# Mutational analysis of a nanobody designed against an ascorbate-specific EIIA component

The target was the EIIA component of the ascorbate-specific phosphotransferase system of Anaerococcus, with the sequence: MEFTDKNTEFDIVVKDWEQAILETGKLLEESGYANENYKYNIINDVKNYGSYIMISPNVVIPHTRPENGALKIGCTIITIKNDIYFDDNNKDAIKVLIGFTAIDNKNHLEMLKNIINIIEKGLVDKLNYFLNLSKKDKLIYLNSLVKGGK

The starting binder was a nanobody of 126 residues: EVQLVESGGGLVQPGGSLRLSCAASGFTFNRLISIHWVRRAPGKGEELVARLYLLSRSTYYADSVKGRFTISADISKNTAYLQMNSLRVEDTAVYYCARGGLVEDDGYVGPAFEHWGQGTLVTVSS

The predicted pose of the binder on its target:
């Protein structure tokens, strides 16, 4: 897993959570990880099940089942500059979207394990530090979490 | 069968304390879930009272209860708690426990179906 300017987009402005997921899906699509339907299937899942993809304050992991448009194993990261929310009951703004795809259950669980390690190591206590880094330094920071990761 | 069973409600005087429990069966608490306490007062809609993310141990509290209520979980007992101190008449409500976040099912980690318990009544009255 490696983050580059091709699978990341930092400090964007979006109007709502649907646009944030569409941008995540667009980045997954441009990177060759997902087809155009994947992002809409994620949105449908959030509409049906709520904000389940927020597993830590301000950090969401947009994904859906592989058969819903995954093409290759991949991961993307987007940060949001403005404050957006899923609904009135979720009081934590969406700031980091870690989108991912997997093609089977084994790769799905392994990708999720790697994402959880990144979150625990650098996107909980040090989230505000990360969000205030320059775009270049955000990229260096994220890759440092992968290299030190288990 | 997934179940959440709330308990610990009752009648208490203003200024008193109660501890609500939310015992889970049919699934195990893990790092990917969140636990929510929601209350419904007579004639009012639902209010999110507290939320706990197990991954980060981060909490949320409604402004109306901040400093008086504490959410916690004991993973070894598969149980969540809401400690309610300095209770007020306006805390009178049915309190529900719910789970959120992600669960693994057949090798896919997807949405935990929002599951609510039956609720436990808290009445704060002189």
């Amino acid at each position: 897993m490696e983050f580059t300017d091709k699978n990341t987009e930092f400090d964007i402005v979006v109007k709502d959570w649907e646009q944030a997921i569409l941008e995540t899906g667009k980045l997954l699509e441009e990177s060759g990880y997902a087809n155009e339907n994947y992002k809409y299937n994620i949105i449908n899942d959030v509409k049906n099940y709520g904000s389940y993809i927020m597993i830590s304050p301000n950090v969401v992991i947009p994904h859906t089942r592989p058969e819903n448009g995954a093409l290759k194993i991949g991961c993307t990261i987007i940060t949001i500059k403005n404050d957006i929310y899923f609904d009135d009951n979720n009081k934590d703004a969406i700031k980091v979207l870690i989108g991912f795809t997997a093609i089977d259950n084994k790769n799905h669980l392994e990708m999720l394990k790697n994402i959880i390690n990144i979150i625990e190591k650098g996107l909980v206590d040090k989230l505000n530090y990360f969000l205030n880094l320059s775009k270049k330094d955000k990229l260096i920071y994220l890759n440092s979490l992968v290299k030190g990761g288990k | 069968e997934v179940q959440l069973v709330e308990s610990g409600g009752g009648l208490v005087q203003p200024g008193g304390s109660l501890r609500l429990s939310c015992a889970a069966s049919g699934f195990t608490f893990n790092r990917l879930i969140s636990i929510h306490w929601v209350r419904r007062a007579p004639g009012k809609g639902e209010e999110l009272v507290a939320r706990l993310y197990l991954l980060s141990r981060s909490t949320y509290y409604a402004d109306s209860v901040k400093g008086r209520f504490t959410i916690s979980a004991d993973i070894s007992k598969n149980t969540a708690y809401l400690q309610m101190n300095s209770l007020r008449v306006e805390d009178t409500a049915v309190y529900y426990c719910a789970r959120g976040g992600l669960v693994e099912d057949d090798g896919y980690v997807g949405p935990a179906f929002e599951h609510w318990g039956q609720g436990t009544l808290v009445t704060v009255s002189s």

Residues are numbered sequentially along each chain, without an antibody scheme. All structures and binding outcomes were computed predictions, and none was measured.

The modelled site spanned helices and loops of the target. In the binder's CDR1, Arg31 formed a salt bridge with target Glu120, and Leu32 rested on target Ile116. In CDR2, Tyr53 lay along target Met54 to Pro57, and Leu55 met target Ile55 and Glu120. In CDR3, Leu102 sat among target Tyr52, Ile55, Ile61 and His63, while Tyr108 and Val109 engaged the region around target His63 and His108. Each trial was made from, and compared with, the best design so far, termed the parent sequence.

1. For Arg31Ser + Pro111Leu, the computed result was much weaker binding. No reliable placement of the variant was found. The mutations removed the charge paired with target Glu120 and the ring lying against target Tyr49 and Tyr52, and either change could have been responsible.

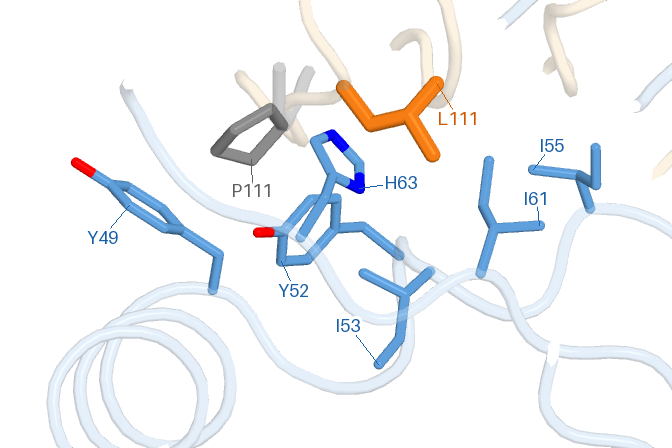
Pro111Leu near target Tyr49, Tyr52 and His63, with the old side chain in gray, the new in orange and target residues in blue. In every panel, a dashed line is a polar contact in that particular model; the text goes by what most predictions agree on, which may be fewer bonds.

2. The binder was altered by Gly100Ser + Pro111Gly + Ala112Gly, and its predicted grip tightened. Ser100 only grazed target Tyr52 and Gly112 target Tyr49, while Gly111 kept little of the proline's contact with either. Elsewhere, Leu102 and Val109 lost some packing, but Asp105 gained a salt bridge with target Arg65 and Tyr53 a hydrogen bond to target Asp92. A more flexible CDR3 may have settled differently. All three mutations entered the parent sequence.

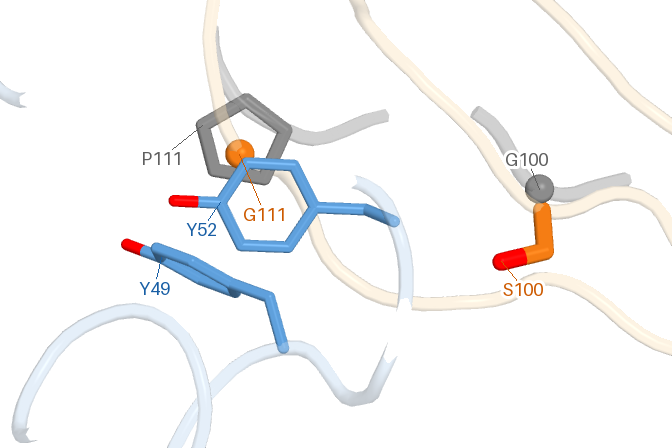
Pro111Gly and Gly100Ser beside target Tyr49 and Tyr52.

3. The Tyr108Ser + Gly111Arg variant appeared, in the model, to bind less strongly than the parent sequence. Tyr108 had covered target His63 to Pro66 and His108 and hydrogen-bonded to the backbone of target Arg65; serine scarcely reached the surface. Arg111 brought a like charge near that arginine, a probable source of repulsion. The binder's Asp105 salt bridge and Val109 backbone hydrogen bonds also disappeared.

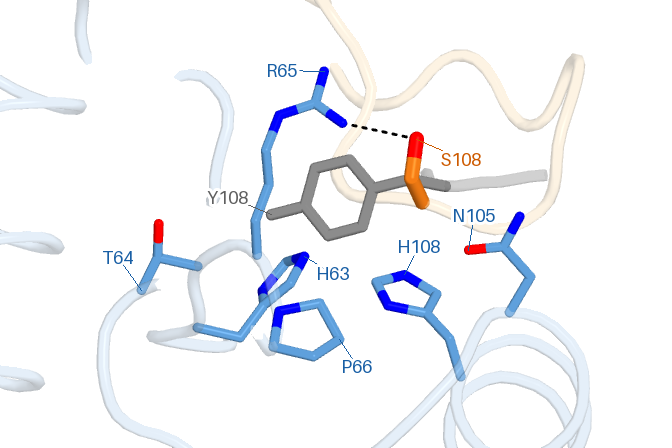
Tyr108Ser with target His63 to Pro66, Asn105 and His108.

4. For Tyr53Gly + Ser58Ile + Tyr108Phe, binding was expected to fall sharply. Gly53 gave up the contacts with target Met54 to Pro57 and Asp92, and Phe108, lacking the hydroxyl, kept only its packing against target Arg65. Ile58 still met target Pro57, but the binder shifted. The tyrosine replacements were the likelier causes, although neither was isolated here.

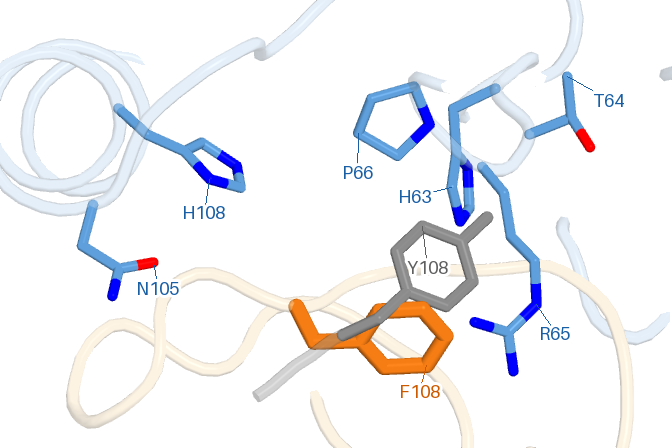
Tyr108Phe among target His63, Thr64, Arg65 and His108.

5. Applied to the parent sequence, Ser58Arg was predicted to benefit binding. Serine had touched only target Pro57. The longer arginine kept that contact, reached target Val124 and formed a salt bridge with target Asp125, while Leu102 regained target His63. Pairing a long cationic side chain with this carboxylate plausibly explained the gain, and the mutation was carried forward.

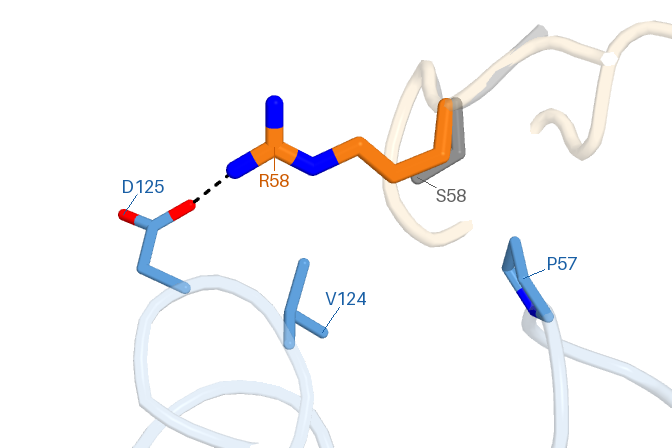
Ser58Arg with target Pro57, Val124 and Asp125.

6. In predicted binding, Arg51Leu + Leu102Phe + Gly111Phe was a large step backward. Leu51 lost the arginine's contact with target Asn90, Phe102 kept target Ile55, Ile61 and His63 but not Tyr52, and Phe111 found no stable partner. The binder moved, and Asp105 parted from target Arg65. The added aromatic bulk may have been hard to accommodate.

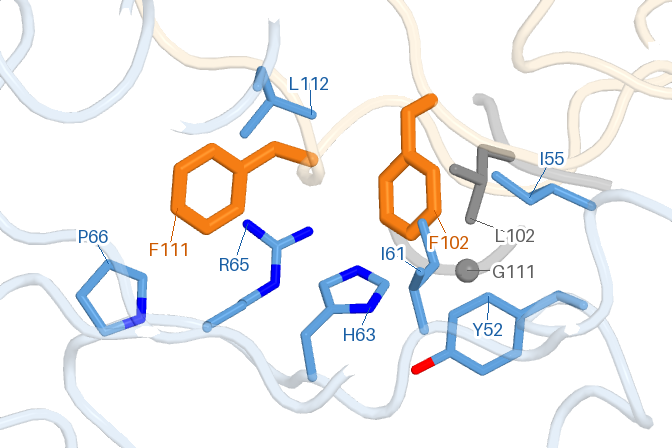
Leu102Phe and Gly111Phe near target Tyr52, Ile55, Ile61, His63 and Arg65.

7. For Tyr53Thr, the calculation gave much weaker binding. The tyrosine had spanned target Met54 to Pro57 and hydrogen-bonded to target Asn90 and Asp92, whereas threonine merely brushed target Met54 and Ile55. The binder shifted, and its Leu55 and Ser56 also lost contacts. This single mutation suggested that the long ring and its hydroxyl anchored CDR2.

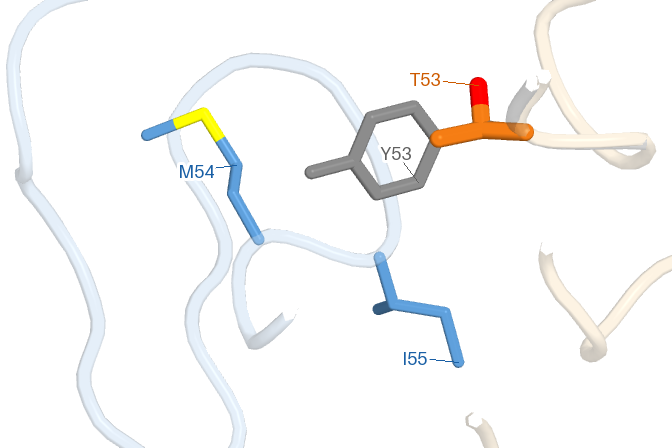
Tyr53Thr beside target Met54 and Ile55, with the old binder superimposed on the new pose.

8. The binder received Arg31Leu + Ser100Asn + Glu114Asp, and its modelled grip loosened greatly. Uncharged Leu31 could not replace the salt bridge to target Glu120. Asn100 lay more fully against target Tyr52, and position 114 had no lasting contact in either form. The missing charge pair was the most evident explanation, although the hydrogen bond between binder Ser56 and target Ser56 was also lost.

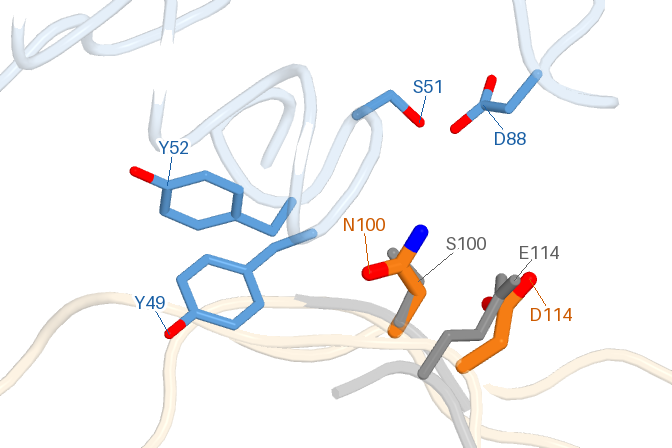
Ser100Asn and Glu114Asp with target Tyr49, Ser51, Tyr52 and Asp88.

9. The Leu32Ile variant was predicted to bind far less strongly than the parent sequence. Leucine had rested on target Ile116, but its isomer made no persistent contact. CDR3 also lost interactions with target Ile55, Arg65 and Pro66. Shape therefore seemed to matter beyond hydrophobicity, perhaps because isoleucine branches closer to the backbone.

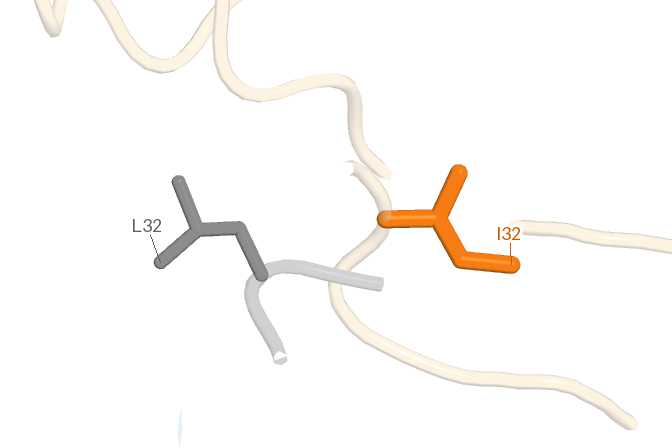
Leu32Ile, with the old binder superimposed on the new pose and no target residue near enough to draw.

10. For Arg31Pro + Ser100Asn + Val109Gly, the model expected binding to fall. Pro31 forfeited the salt bridge to target Glu120. Gly109 lost the valine's packing against target His108 and Leu112 and its backbone hydrogen bonds to target His63 and His108. New bonds, including Asn100 to target Ser51 and Asp106 to target Arg65 and His108, may have partly compensated.

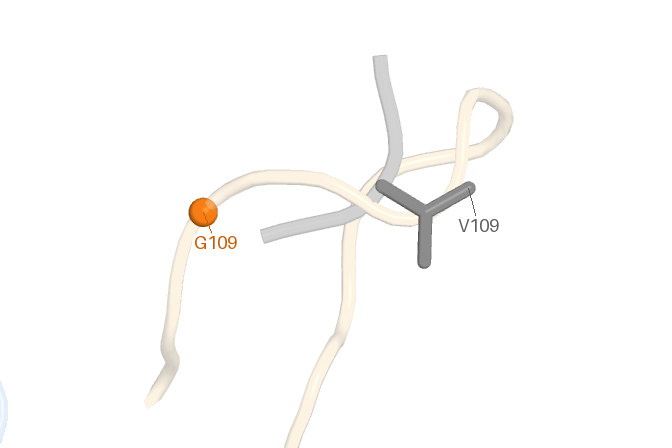
Val109Gly, with the old binder overlaid on the new pose and no target residue within drawing range.

11. Applied to this binder, Arg51Lys + Ser100Gly + Asp105Ser was predicted to be highly detrimental. Lys51 retained the charge but only skimmed target Asn90, and Gly100 lost light contacts with target Ser51 and Tyr52. Neutral Ser105 could not form the salt bridge with target Arg65. This was the clearest chemical loss, though its share could not be separated.

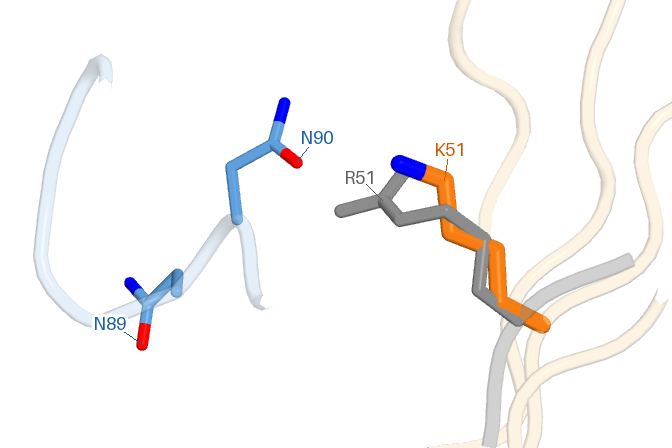
Arg51Lys beside target Asn89 and Asn90.

12. In terms of computed binding, Arg51His + Leu55Met + Gly111Trp was a major setback. The parent's Arg51 had met target Asn90, its Leu55 target Ile55 and Glu120, and its Gly111 had lain just within reach of target Tyr49 and Tyr52. Tryptophan may have crowded these rings, but the variant could not be positioned reliably enough to tell.

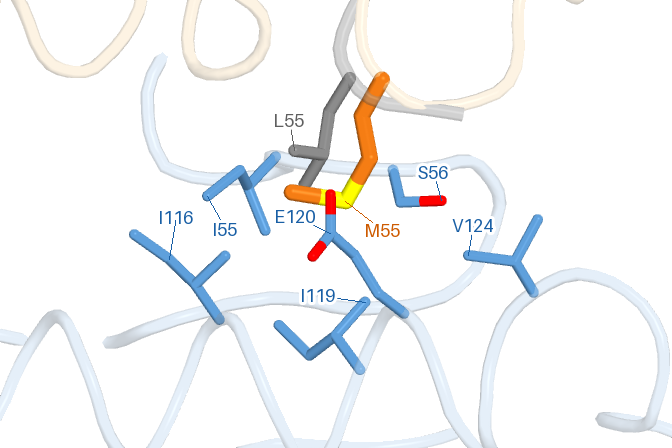
Leu55Met among target Ile55, Ile116, Ile119, Glu120 and Val124.

13. For Phe113Arg, computed binding was essentially unaltered. Arginine lay against target Tyr49 as phenylalanine had, consistent with the ability of a flat guanidinium group to stack on an aromatic ring. Arg51 gained a hydrogen bond to the backbone of target Asn89 without evident benefit. The parent sequence was retained.

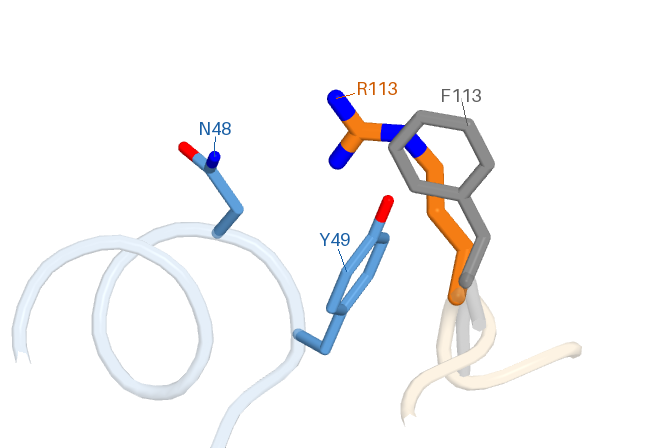
Phe113Arg next to target Asn48 and Tyr49.

14. The binder was changed by Arg31Pro + Val109Pro, and its predicted hold weakened greatly. The salt bridge to target Glu120 was again lost. Pro109, which has no amide hydrogen to donate, lacked the backbone bonds to target His63 and His108 and lay against target Tyr49 and Tyr52 instead. The binder's Asp106 and Tyr108 also lost hydrogen bonds, suggesting a rearranged loop.

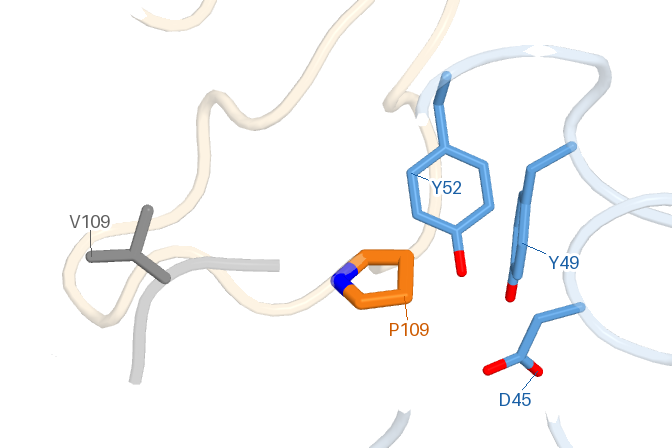
Val109Pro near target Asp45, Tyr49 and Tyr52, with the old binder superimposed on the new pose.

15. The Leu102Ile + Val109Ile variant seemed, by prediction, to bind less strongly than the parent sequence. Ile102 kept the leucine's partners. Ile109 still touched target His108 but lost target Leu112 and the backbone hydrogen bonds, and Asp105 separated from target Arg65. The contacts pointed to a poorer fit at position 109, although neither mutation was tested alone.

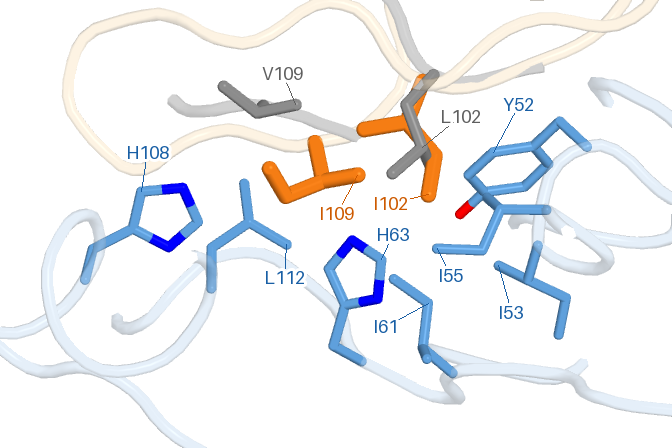
Leu102Ile and Val109Ile with target Tyr52, Ile55, Ile61, His63, His108 and Leu112.

16. For Tyr108Ala, binding was expected to decline. The broad contact with target His63 to Pro66 and His108 shrank to a glancing one with target Arg65. The binder's Leu102, Asp105 and Val109 also lost interactions, implying that the tyrosine helped to seat the surrounding loop.

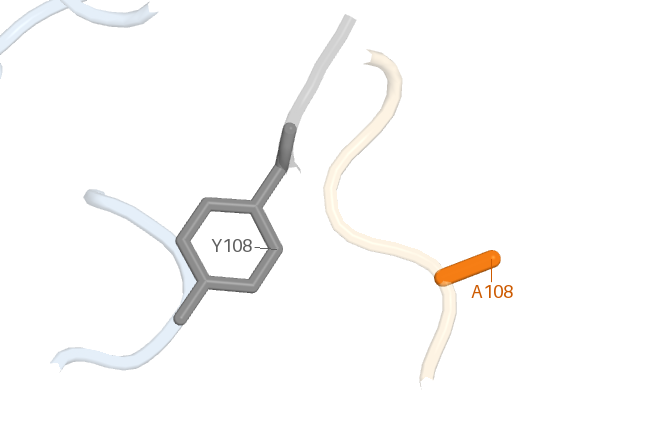
Tyr108Ala, with the old binder overlaid on the new pose and no target residue close enough to show.

17. Introduced together, Tyr53Arg + Leu55Val + Ser56Arg were predicted to harm binding severely. The original residues had engaged target Met54 to Pro57, Asn90, Asp92, Glu120 and Val124. No dependable complex emerged, so new contacts could not be assessed, but the result agreed with the earlier sensitivity of binder Tyr53.

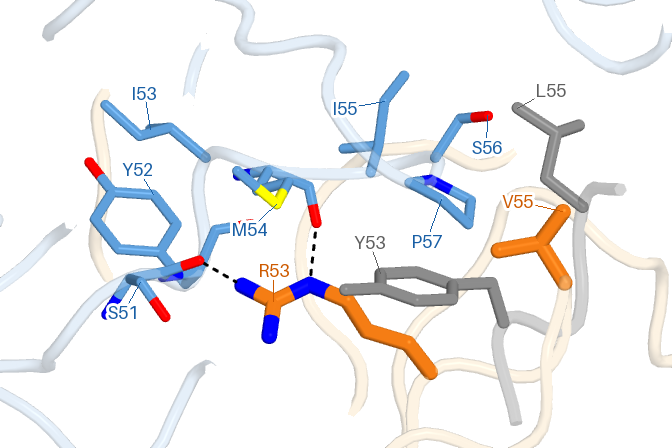
Tyr53Arg and Leu55Val alongside target Ser51 to Pro57.

18. In predicted binding, Ile33His + Phe113Arg was an improvement over the parent sequence, and both mutations were kept. Position 33 had no stable target contact before or after, Arg113 only grazed target Tyr49, and Leu102 lost target His63, so the contacts did not explain the gain. Since Phe113Arg alone had been neutral on the same parent, His33 probably contributed, either independently or together with Arg113.

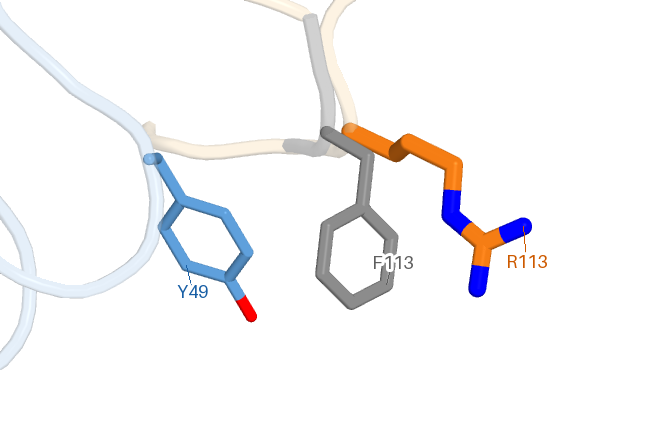
Phe113Arg beside target Tyr49.

The best design overall came from trial 18 and was predicted to bind far better than the starting nanobody. It carried Ile33His + Ser58Arg + Gly100Ser + Pro111Gly + Ala112Gly + Phe113Arg: EVQLVESGGGLVQPGGSLRLSCAASGFTFNRLHSIHWVRRAPGKGEELVARLYLLSRRTYYADSVKGRFTISADISKNTAYLQMNSLRVEDTAVYYCARSGLVEDDGYVGGGREHWGQGTLVTVSS

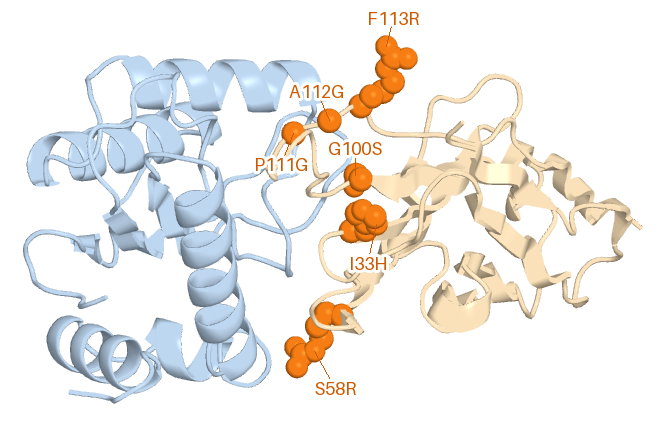
The final complex, with the target in pale blue, the binder in pale orange and side chains that differ from the start as orange spheres.

The predictions favored a binder that engaged this target through all three CDRs. In CDR1, they favored leucine at 32 against target Ile116 and a positive charge at 31 facing target Glu120, although Arg31 was never changed alone. In CDR2, they favored tyrosine at 53, to cover target Met54 to Pro57 and bond to target Asp92, and arginine at 58, to reach target Asp125. In CDR3, tyrosine at 108 had direct support. Combined mutations further suggested keeping leucine at 102 on the hydrophobic patch, an acidic residue at 105 opposite target Arg65, and valine at 109 with its backbone bonded to target His63 and His108.

Small residues at binder positions 100, 111 and 112 were favored as a group, as was histidine at 33 alongside arginine at 113. The changes to avoid, on these predictions, were shortening Tyr53 or Tyr108, removing the salt bridges, placing glycine or proline at 109 and, less certainly, adding bulk or positive charge at 111. Even an exchange as conservative as Leu32Ile carried a large predicted cost.